Interviewer: The target is DNA polymerase III subunit chi from Burkholderiales.

Target sequence: MTATRVDFHTQVNDKIHYSCRLIRKARAANCRIIVLIDNQEQAKILDQALWSLSDADFLPHLMLNDPLARHTPILIATEINQDQELPHRDLLLNLSHQVPVNFAEFNRVIEVVAKEERDAAEARLRFRQYQQFGVKPSHTIASTT

Starting minibinder: GRLTPEEAHVRFMRAVGAIALEFLRVHVRYGGTEADLQEAFDLAQAAVRAPQTPEQLERFRREIDALMEEIKARA

Structure prediction before any mutation:
């Protein structure tokens, strides 16, 4: 079993906008994505942002618990439980404050970390948690835009 | 209506998404193939890259309706 690759993208100004750009890039590479986000309010903001992109890319997306989820390449979840059926294993995009227990089922995890110190501090705890699971996470400073 | 260009774009994108969701329901219910799914998504991508007009949305709807009827006929 190939070890999961974990990449931290830090110093992000706008997590939602940055995540939309990552999703678009991942879809151009034919990756299927699950996005883990803190709550329904943030999920609605992400939904609106995905529909409002100025570039003309079709980005079909549903909630992970939708009956049609496995047919849709982009899924949004506010929680992932260890016994949750995961229709996509290519990419977990983590916008939440937690590391899901089953993160290792994905080929890749991207952690998006804001410039705000509270978010950065919580991200350092997750970085250590991945290391305790035997992962060597990478670190990339996001563009300033 | 006083739709800004951004509001008009979002409405168009959501409408394309809604039509694609209708397709997905038919695809699952009537046993569409992976090729059918890929064709529907290719049509949606083409629609969003064309000028985003009501006429383009109607064209996309007709294309998806035709594909859904083909899937139903094979069931």

Designer: Every structure and binding outcome here is computed, not measured.

Interviewer: The first variant combines R14M and V28Y. The binder's Arg14 forms a salt bridge with the target's Asp47, hydrogen-bonds to Gln48 and leans on Trp51, while its Val28 touches the target's Leu68 and His71. Do you estimate that binding strengthens, weakens or holds?

Designer: It weakens sharply, by this estimate, and no reliable complex emerges. Methionine gives up arginine's polar bonds and tyrosine may be too bulky, but either could be responsible. The starting design remains the reference, the best so far.

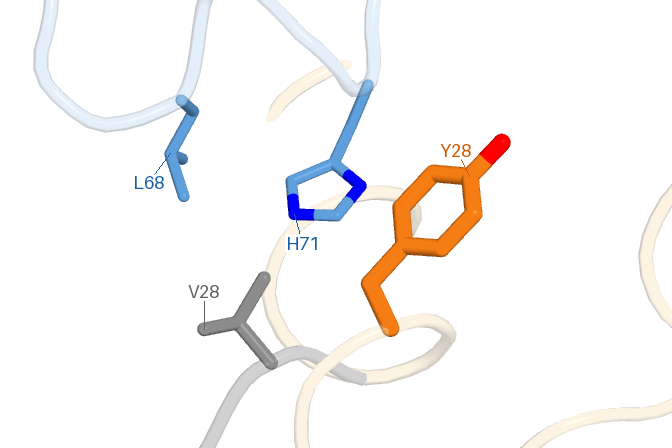
V28Y beside the target's Leu68 and His71, with the old side chain gray, the new one orange and target residues blue. Each close-up shows one of several predicted models, with close polar atoms joined by dashes; some don't hold up in repeat predictions, and the text doesn't count them.

Interviewer: Next, M13Q with R14N. The binder's Met13 grazes the target's Trp51 and Asp57, and Arg14 has the contacts just described. Is predicted affinity better than the reference's?

Designer: No, far poorer, with no dependable pose. Both substitutions add polar amides near the target's Trp51, possibly costing it greasy cover, though their effects can't be separated.

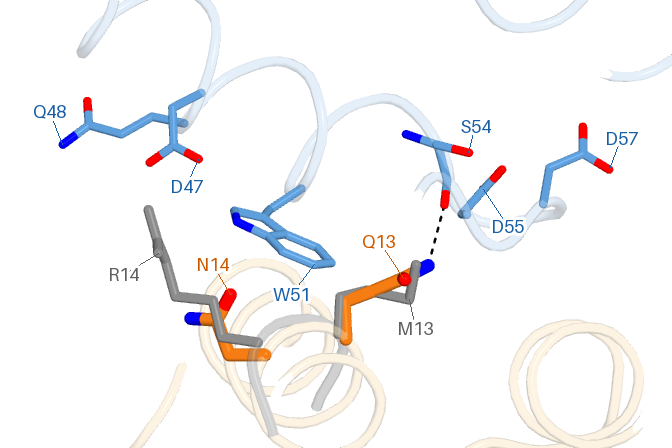
M13Q and R14N near the target's Asp47, Gln48, Trp51 and Asp57.

Interviewer: The binder's Phe41, on its second helix, rests against the target's Phe58 and Pro73. What is the expected outcome of F41A?

Designer: Probably much diminished binding, and the model can't place the binder confidently. Removing the ring likely leaves a hollow beside the target's Phe58.

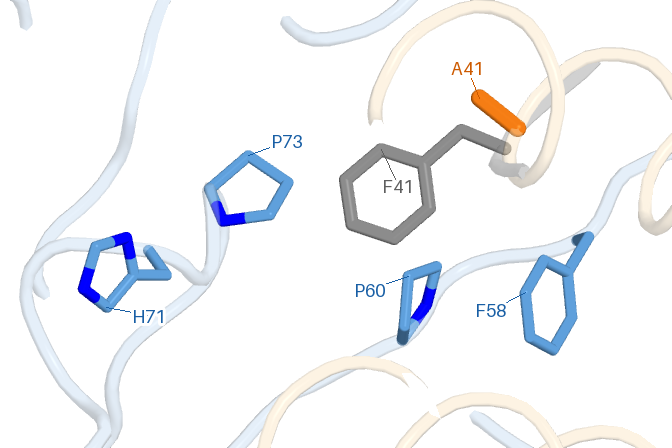
F41A with the target's Phe58, Pro60 and Pro73.

Interviewer: Along that helix, Val48 contacts the target's Asp57 and Phe58. Does V48A improve modelled recognition?

Designer: No, modelled recognition worsens. Alanine only brushes the target's Ala56. Contacts appear elsewhere, including binder Phe41 with target Pro60, but apparently don't make up for valine's fit against the loop.

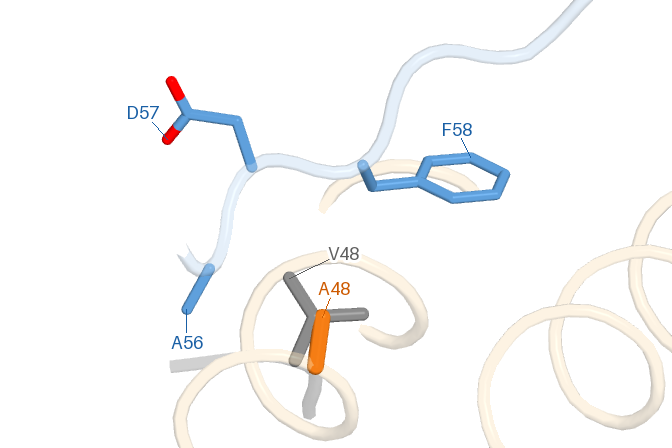
V48A beside the target's Ala56, Asp57 and Phe58.

Interviewer: Now V48L at that same spot, plus G17V, where the binder's first-helix glycine hardly reaches the target's Trp51 and Phe58. Good idea or bad idea?

Designer: Bad idea; predicted binding drops steeply, with no convincing complex. Longer leucine or branched valine might crowd the target's Phe58, but neither is tested alone.

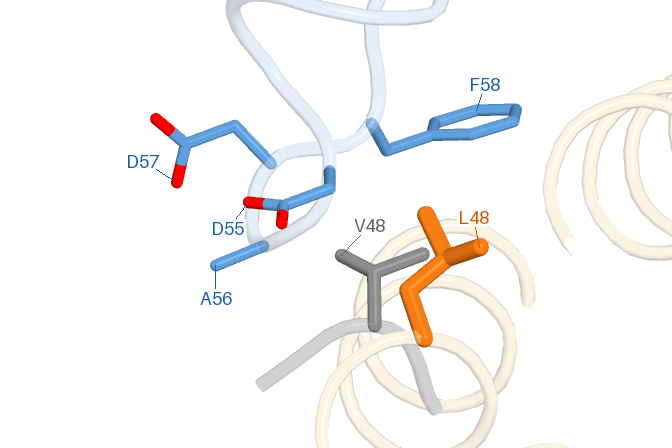
V48L near the target's Asp57 and Phe58.

Interviewer: And G17N, replacing that scarcely engaged glycine by itself: stronger, weaker or preserved?

Designer: Much stronger, by this estimate, so this becomes the reference. Asn17 lies against the target's Trp51, plausibly filling a gap that glycine leaves open. The binder's Leu21 and Leu24 now meet the target's Leu62 and Leu68 respectively, while its Val28 lets go of Leu68. Binder His9 also moves its backbone hydrogen bond from the target's Leu53 to Trp51. The gain may reflect this wider resettling.

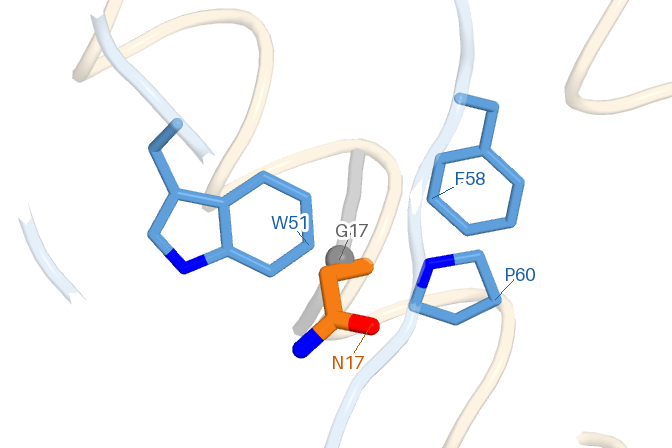
G17N with the target's Trp51, Phe58 and Pro60.

Interviewer: The binder's Val28 still touches the target's His71. Does V28W give better computed affinity?

Designer: No, far poorer computed affinity, and no trustworthy pose. This spot may lack room for a large ring, which would also fit the earlier variant containing V28Y.

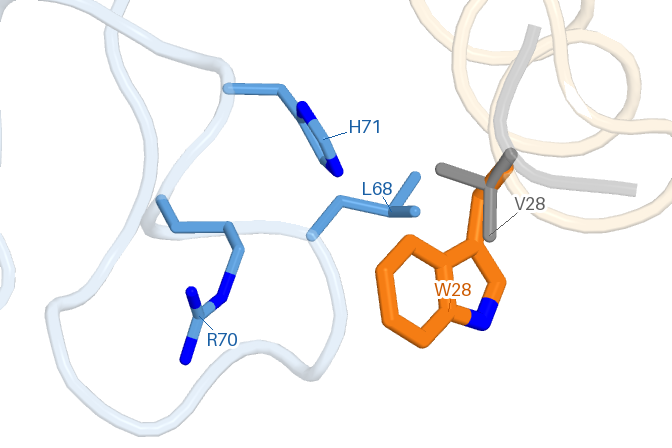
V28W near the target's Leu68, Arg70 and His71.

Interviewer: What do you expect from F23Q with H27F? The binder's Phe23 has no consistent target contact, and its His27 just skims the target's His71.

Designer: Probably improved binding, and both carry forward. Phe27 settles against the target's His71, while Gln23 stays uninvolved. The binder's Ala20, Val28 and Phe41 each shed some contact. Ring packing is a possible explanation, but neither substitution can take sole credit.

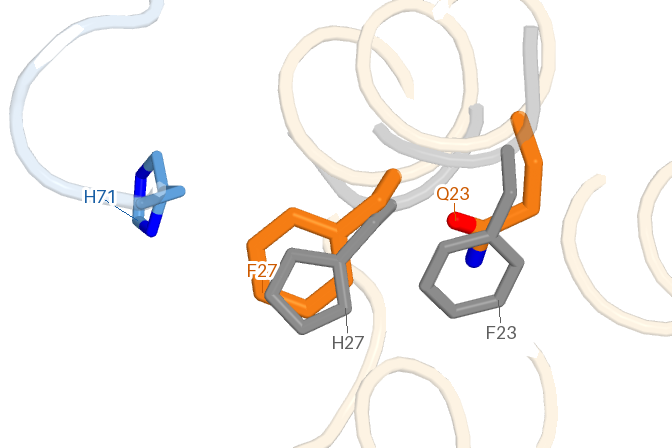
F23Q and H27F, shown with the target's His71.

Interviewer: The binder's Met13 now sits against the target's Trp51. Does M13L improve recognition?

Designer: No, predicted recognition worsens greatly, and the docking becomes unreliable. Leucine is also hydrophobic, so shape is the likely issue: slender, flexible methionine may fit where a branched side chain can't.

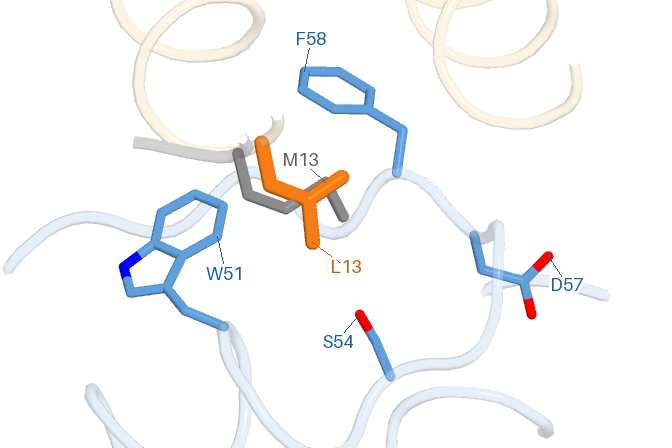
M13L near the target's Trp51, Asp57 and Phe58.

Interviewer: F41W changes the binder ring that meets the target's Phe58. Good idea or bad?

Designer: Bad idea; expected binding drops. Tryptophan reaches the target's Phe58, Pro60 and Pro73, but binder Arg49 loses its salt bridge to target Asp57. The larger ring may nudge the second helix out of place.

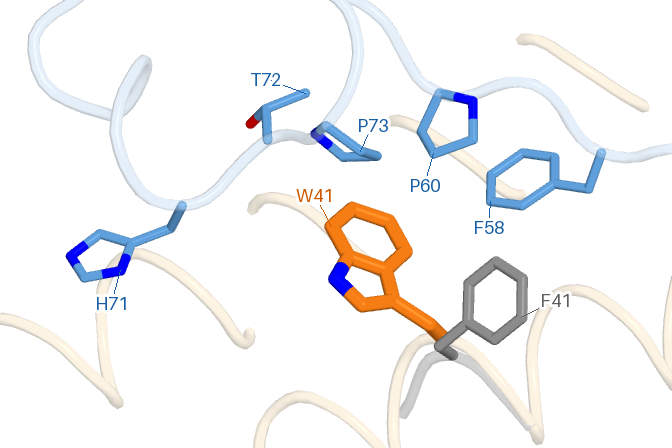
F41W among the target's Phe58, Pro60 and Pro73.

Interviewer: The binder's Gln45 hydrogen-bonds to the backbone of the target's Phe58. What is your estimate for Q45R?

Designer: Binding weakens greatly, by this estimate. Arginine makes only glancing contact with Phe58, and binder Arg49 loses its hydrogen bond to the target's Ala56 backbone. Binder Met13 gains contact with Phe58, to little avail. Although the target loop is acidic, glutamine's length and bonding geometry seem to matter more than added positive charge.

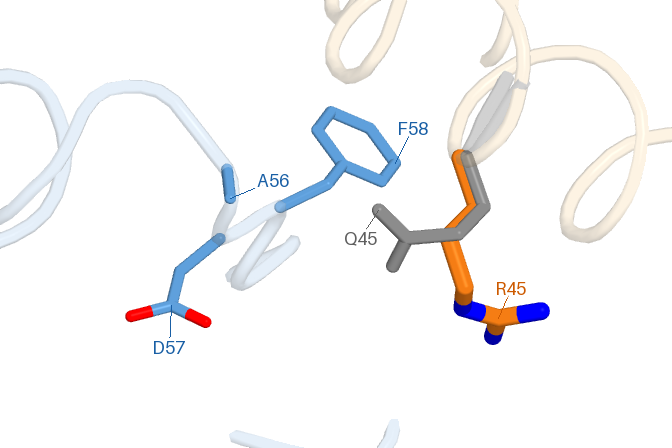
Q45R beside the target's Ala56, Asp57 and Phe58.

Interviewer: Take H9R with F27Y. Binder His9 hydrogen-bonds to the backbone of the target's Trp51 and Ser54 and touches Asp55; binder Phe27 touches target His71. Better affinity?

Designer: No, predicted affinity is about equal, so the reference stays. Arg9 bonds to the target's Ser52 backbone instead and still touches Asp55, which the binder's Met13 and Gln52 also reach. Tyr27 keeps the His71 contact. It looks like an exchange of comparable interactions.

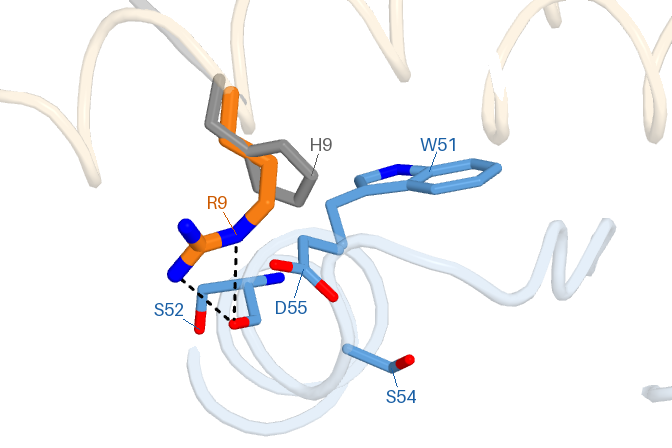
H9R near the target's Trp51, Ser52, Ser54 and Asp55.

Interviewer: Binder Arg14 still engages the target's Asp47, Gln48 and Trp51. What is the expected outcome of R14K?

Designer: Probably unchanged binding, so arginine stays. Lysine keeps the Trp51 contact but loses both the salt bridge and the hydrogen bond. Those bonds therefore seem dispensable here; a long, positively charged side chain beside the tryptophan may suffice.

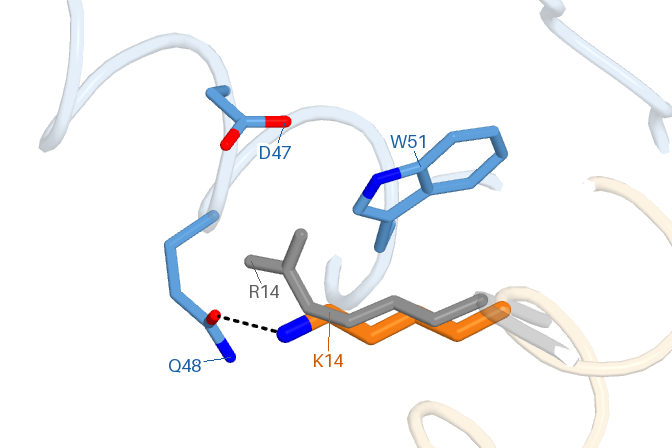
R14K with the target's Asp47, Gln48 and Trp51.

Interviewer: The binder's Ala20 only just reaches the target's Phe58. Does A20Y improve recognition?

Designer: Yes, predicted recognition improves, making this the reference. Tyrosine lies against the target's Phe58 and Pro60, while binder Asn17 loses contact with Phe58. The ring probably covers nonpolar surface that alanine is too short to bury.

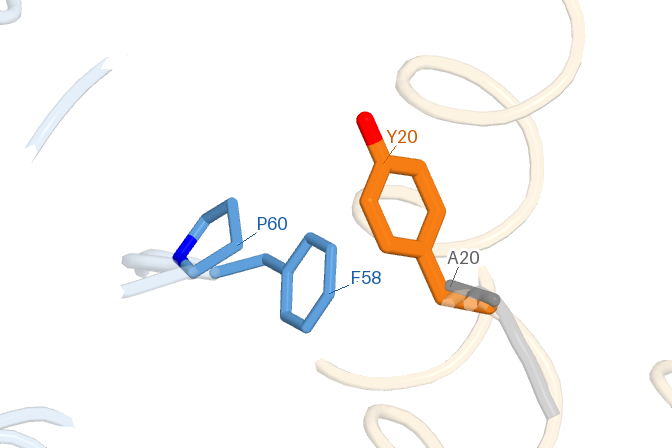
A20Y beside the target's Phe58 and Pro60.

Interviewer: N17Q lengthens the binder side chain resting on the target's Trp51. Good idea or bad?

Designer: Neither, really. Modelled binding holds steady, and asparagine stays. Glutamine keeps Trp51, adds the target's Phe58 and hydrogen-bonds to its His61 backbone, but binder Tyr20 loses target Pro60. The gains and loss may cancel.

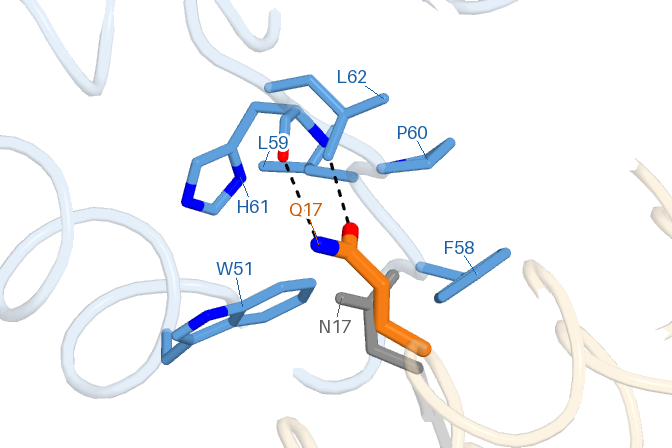
N17Q among the target's Trp51, Phe58 and His61.

Interviewer: Binder His9 now bonds to the target's Trp51 backbone and touches Ser52 and Asp55. Does H9F strengthen, weaken or preserve binding?

Designer: It preserves it, by this estimate, and isn't adopted. Phenylalanine can't form that bond, but nestles against the target's Ser52 and Leu53. Packing can apparently stand in for polar contact here.

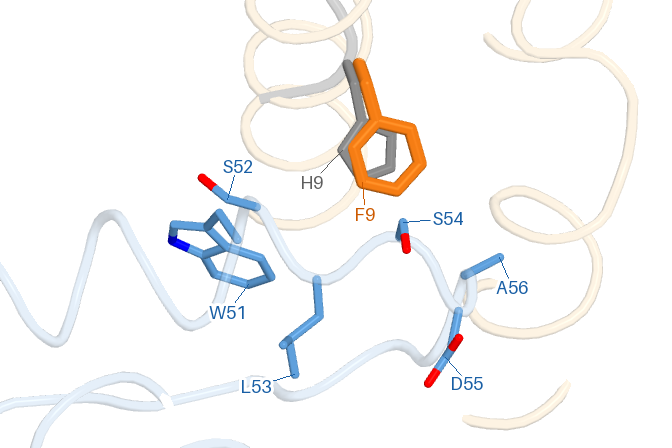
H9F near the target's Trp51, Ser52, Leu53 and Asp55.

Interviewer: Binder Tyr20 spans the target's Phe58 and Pro60. Does Y20H give better affinity?

Designer: No, expected affinity is about equal, so tyrosine remains. Histidine keeps Phe58 and loses Pro60, suggesting that a ring against Phe58 is the useful feature.

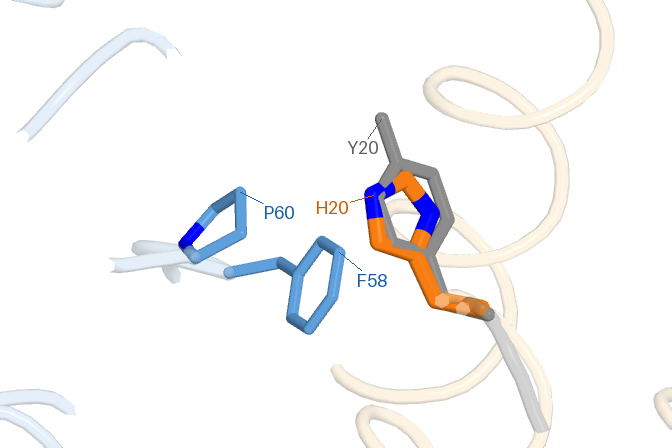
Y20H with the target's Phe58 and Pro60.

Interviewer: What is the expected outcome of F27L, replacing the binder ring against the target's His71?

Designer: Probably unchanged binding, and phenylalanine stays. Leucine scarcely reaches His71, so that contact alone doesn't explain the earlier gain from F23Q with H27F.

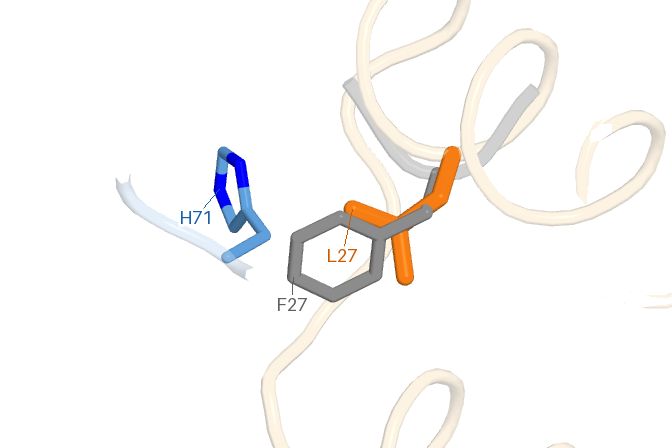
F27L beside the target's His71.

Interviewer: Consider V10R with F41K. Binder Val10 touches the target's Trp51 and Ser52, and binder Phe41 meets its Phe58 and Pro60. Does recognition improve?

Designer: No, computed recognition worsens markedly. Arg10 keeps the target's Trp51 and hydrogen-bonds to Ser52, but binder His9 loses its backbone bond to Trp51. Lys41 gives up the ring contacts and puts a positive charge near the target's Arg27. Repulsion and lost packing are plausible causes, consistent with F41A, though V10R may contribute.

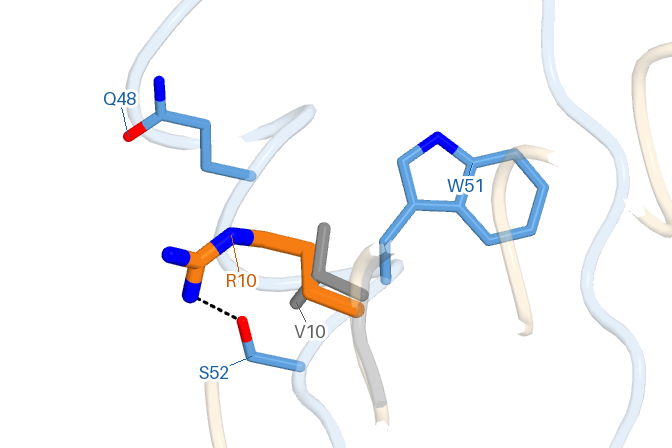
V10R near the target's Gln48, Trp51 and Ser52.

Interviewer: Which design is best overall?

Designer: The one carrying G17N, A20Y, F23Q and H27F. Its interface is confidently modelled, and it is predicted to bind far better than the start.

Final sequence: GRLTPEEAHVRFMRAVNAIYLEQLRVFVRYGGTEADLQEAFDLAQAAVRAPQTPEQLERFRREIDALMEEIKARA

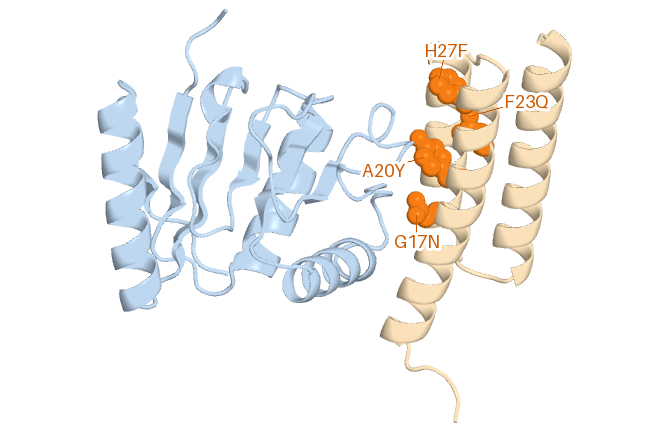
The final complex, with the target pale blue, the binder pale orange and side chains that differ from the start as orange spheres.

Interviewer: So what does this target want from a binder?

Designer: The predictions favor close-fitting cover for the target's Trp51 and Phe58. Around Trp51, that means the binder's Val10, methionine at 13, asparagine or glutamine at 17, and arginine or lysine at 14. Around Phe58, they favor tyrosine or histidine at binder position 20, phenylalanine at 41 and valine at 48. The binder's Gln45 and Arg49 secure the target's Ala56 to Phe58 loop through backbone hydrogen bonds and a salt bridge, while its Leu21 and Leu24 extend the packing to the target's Leu62 and Leu68.

Binder positions 9 and 27 tolerate some variety. The predictions argue against leucine at 13, a large ring at 28, arginine at 45, alanine at 48, and shrinking, enlarging or probably adding positive charge at 41.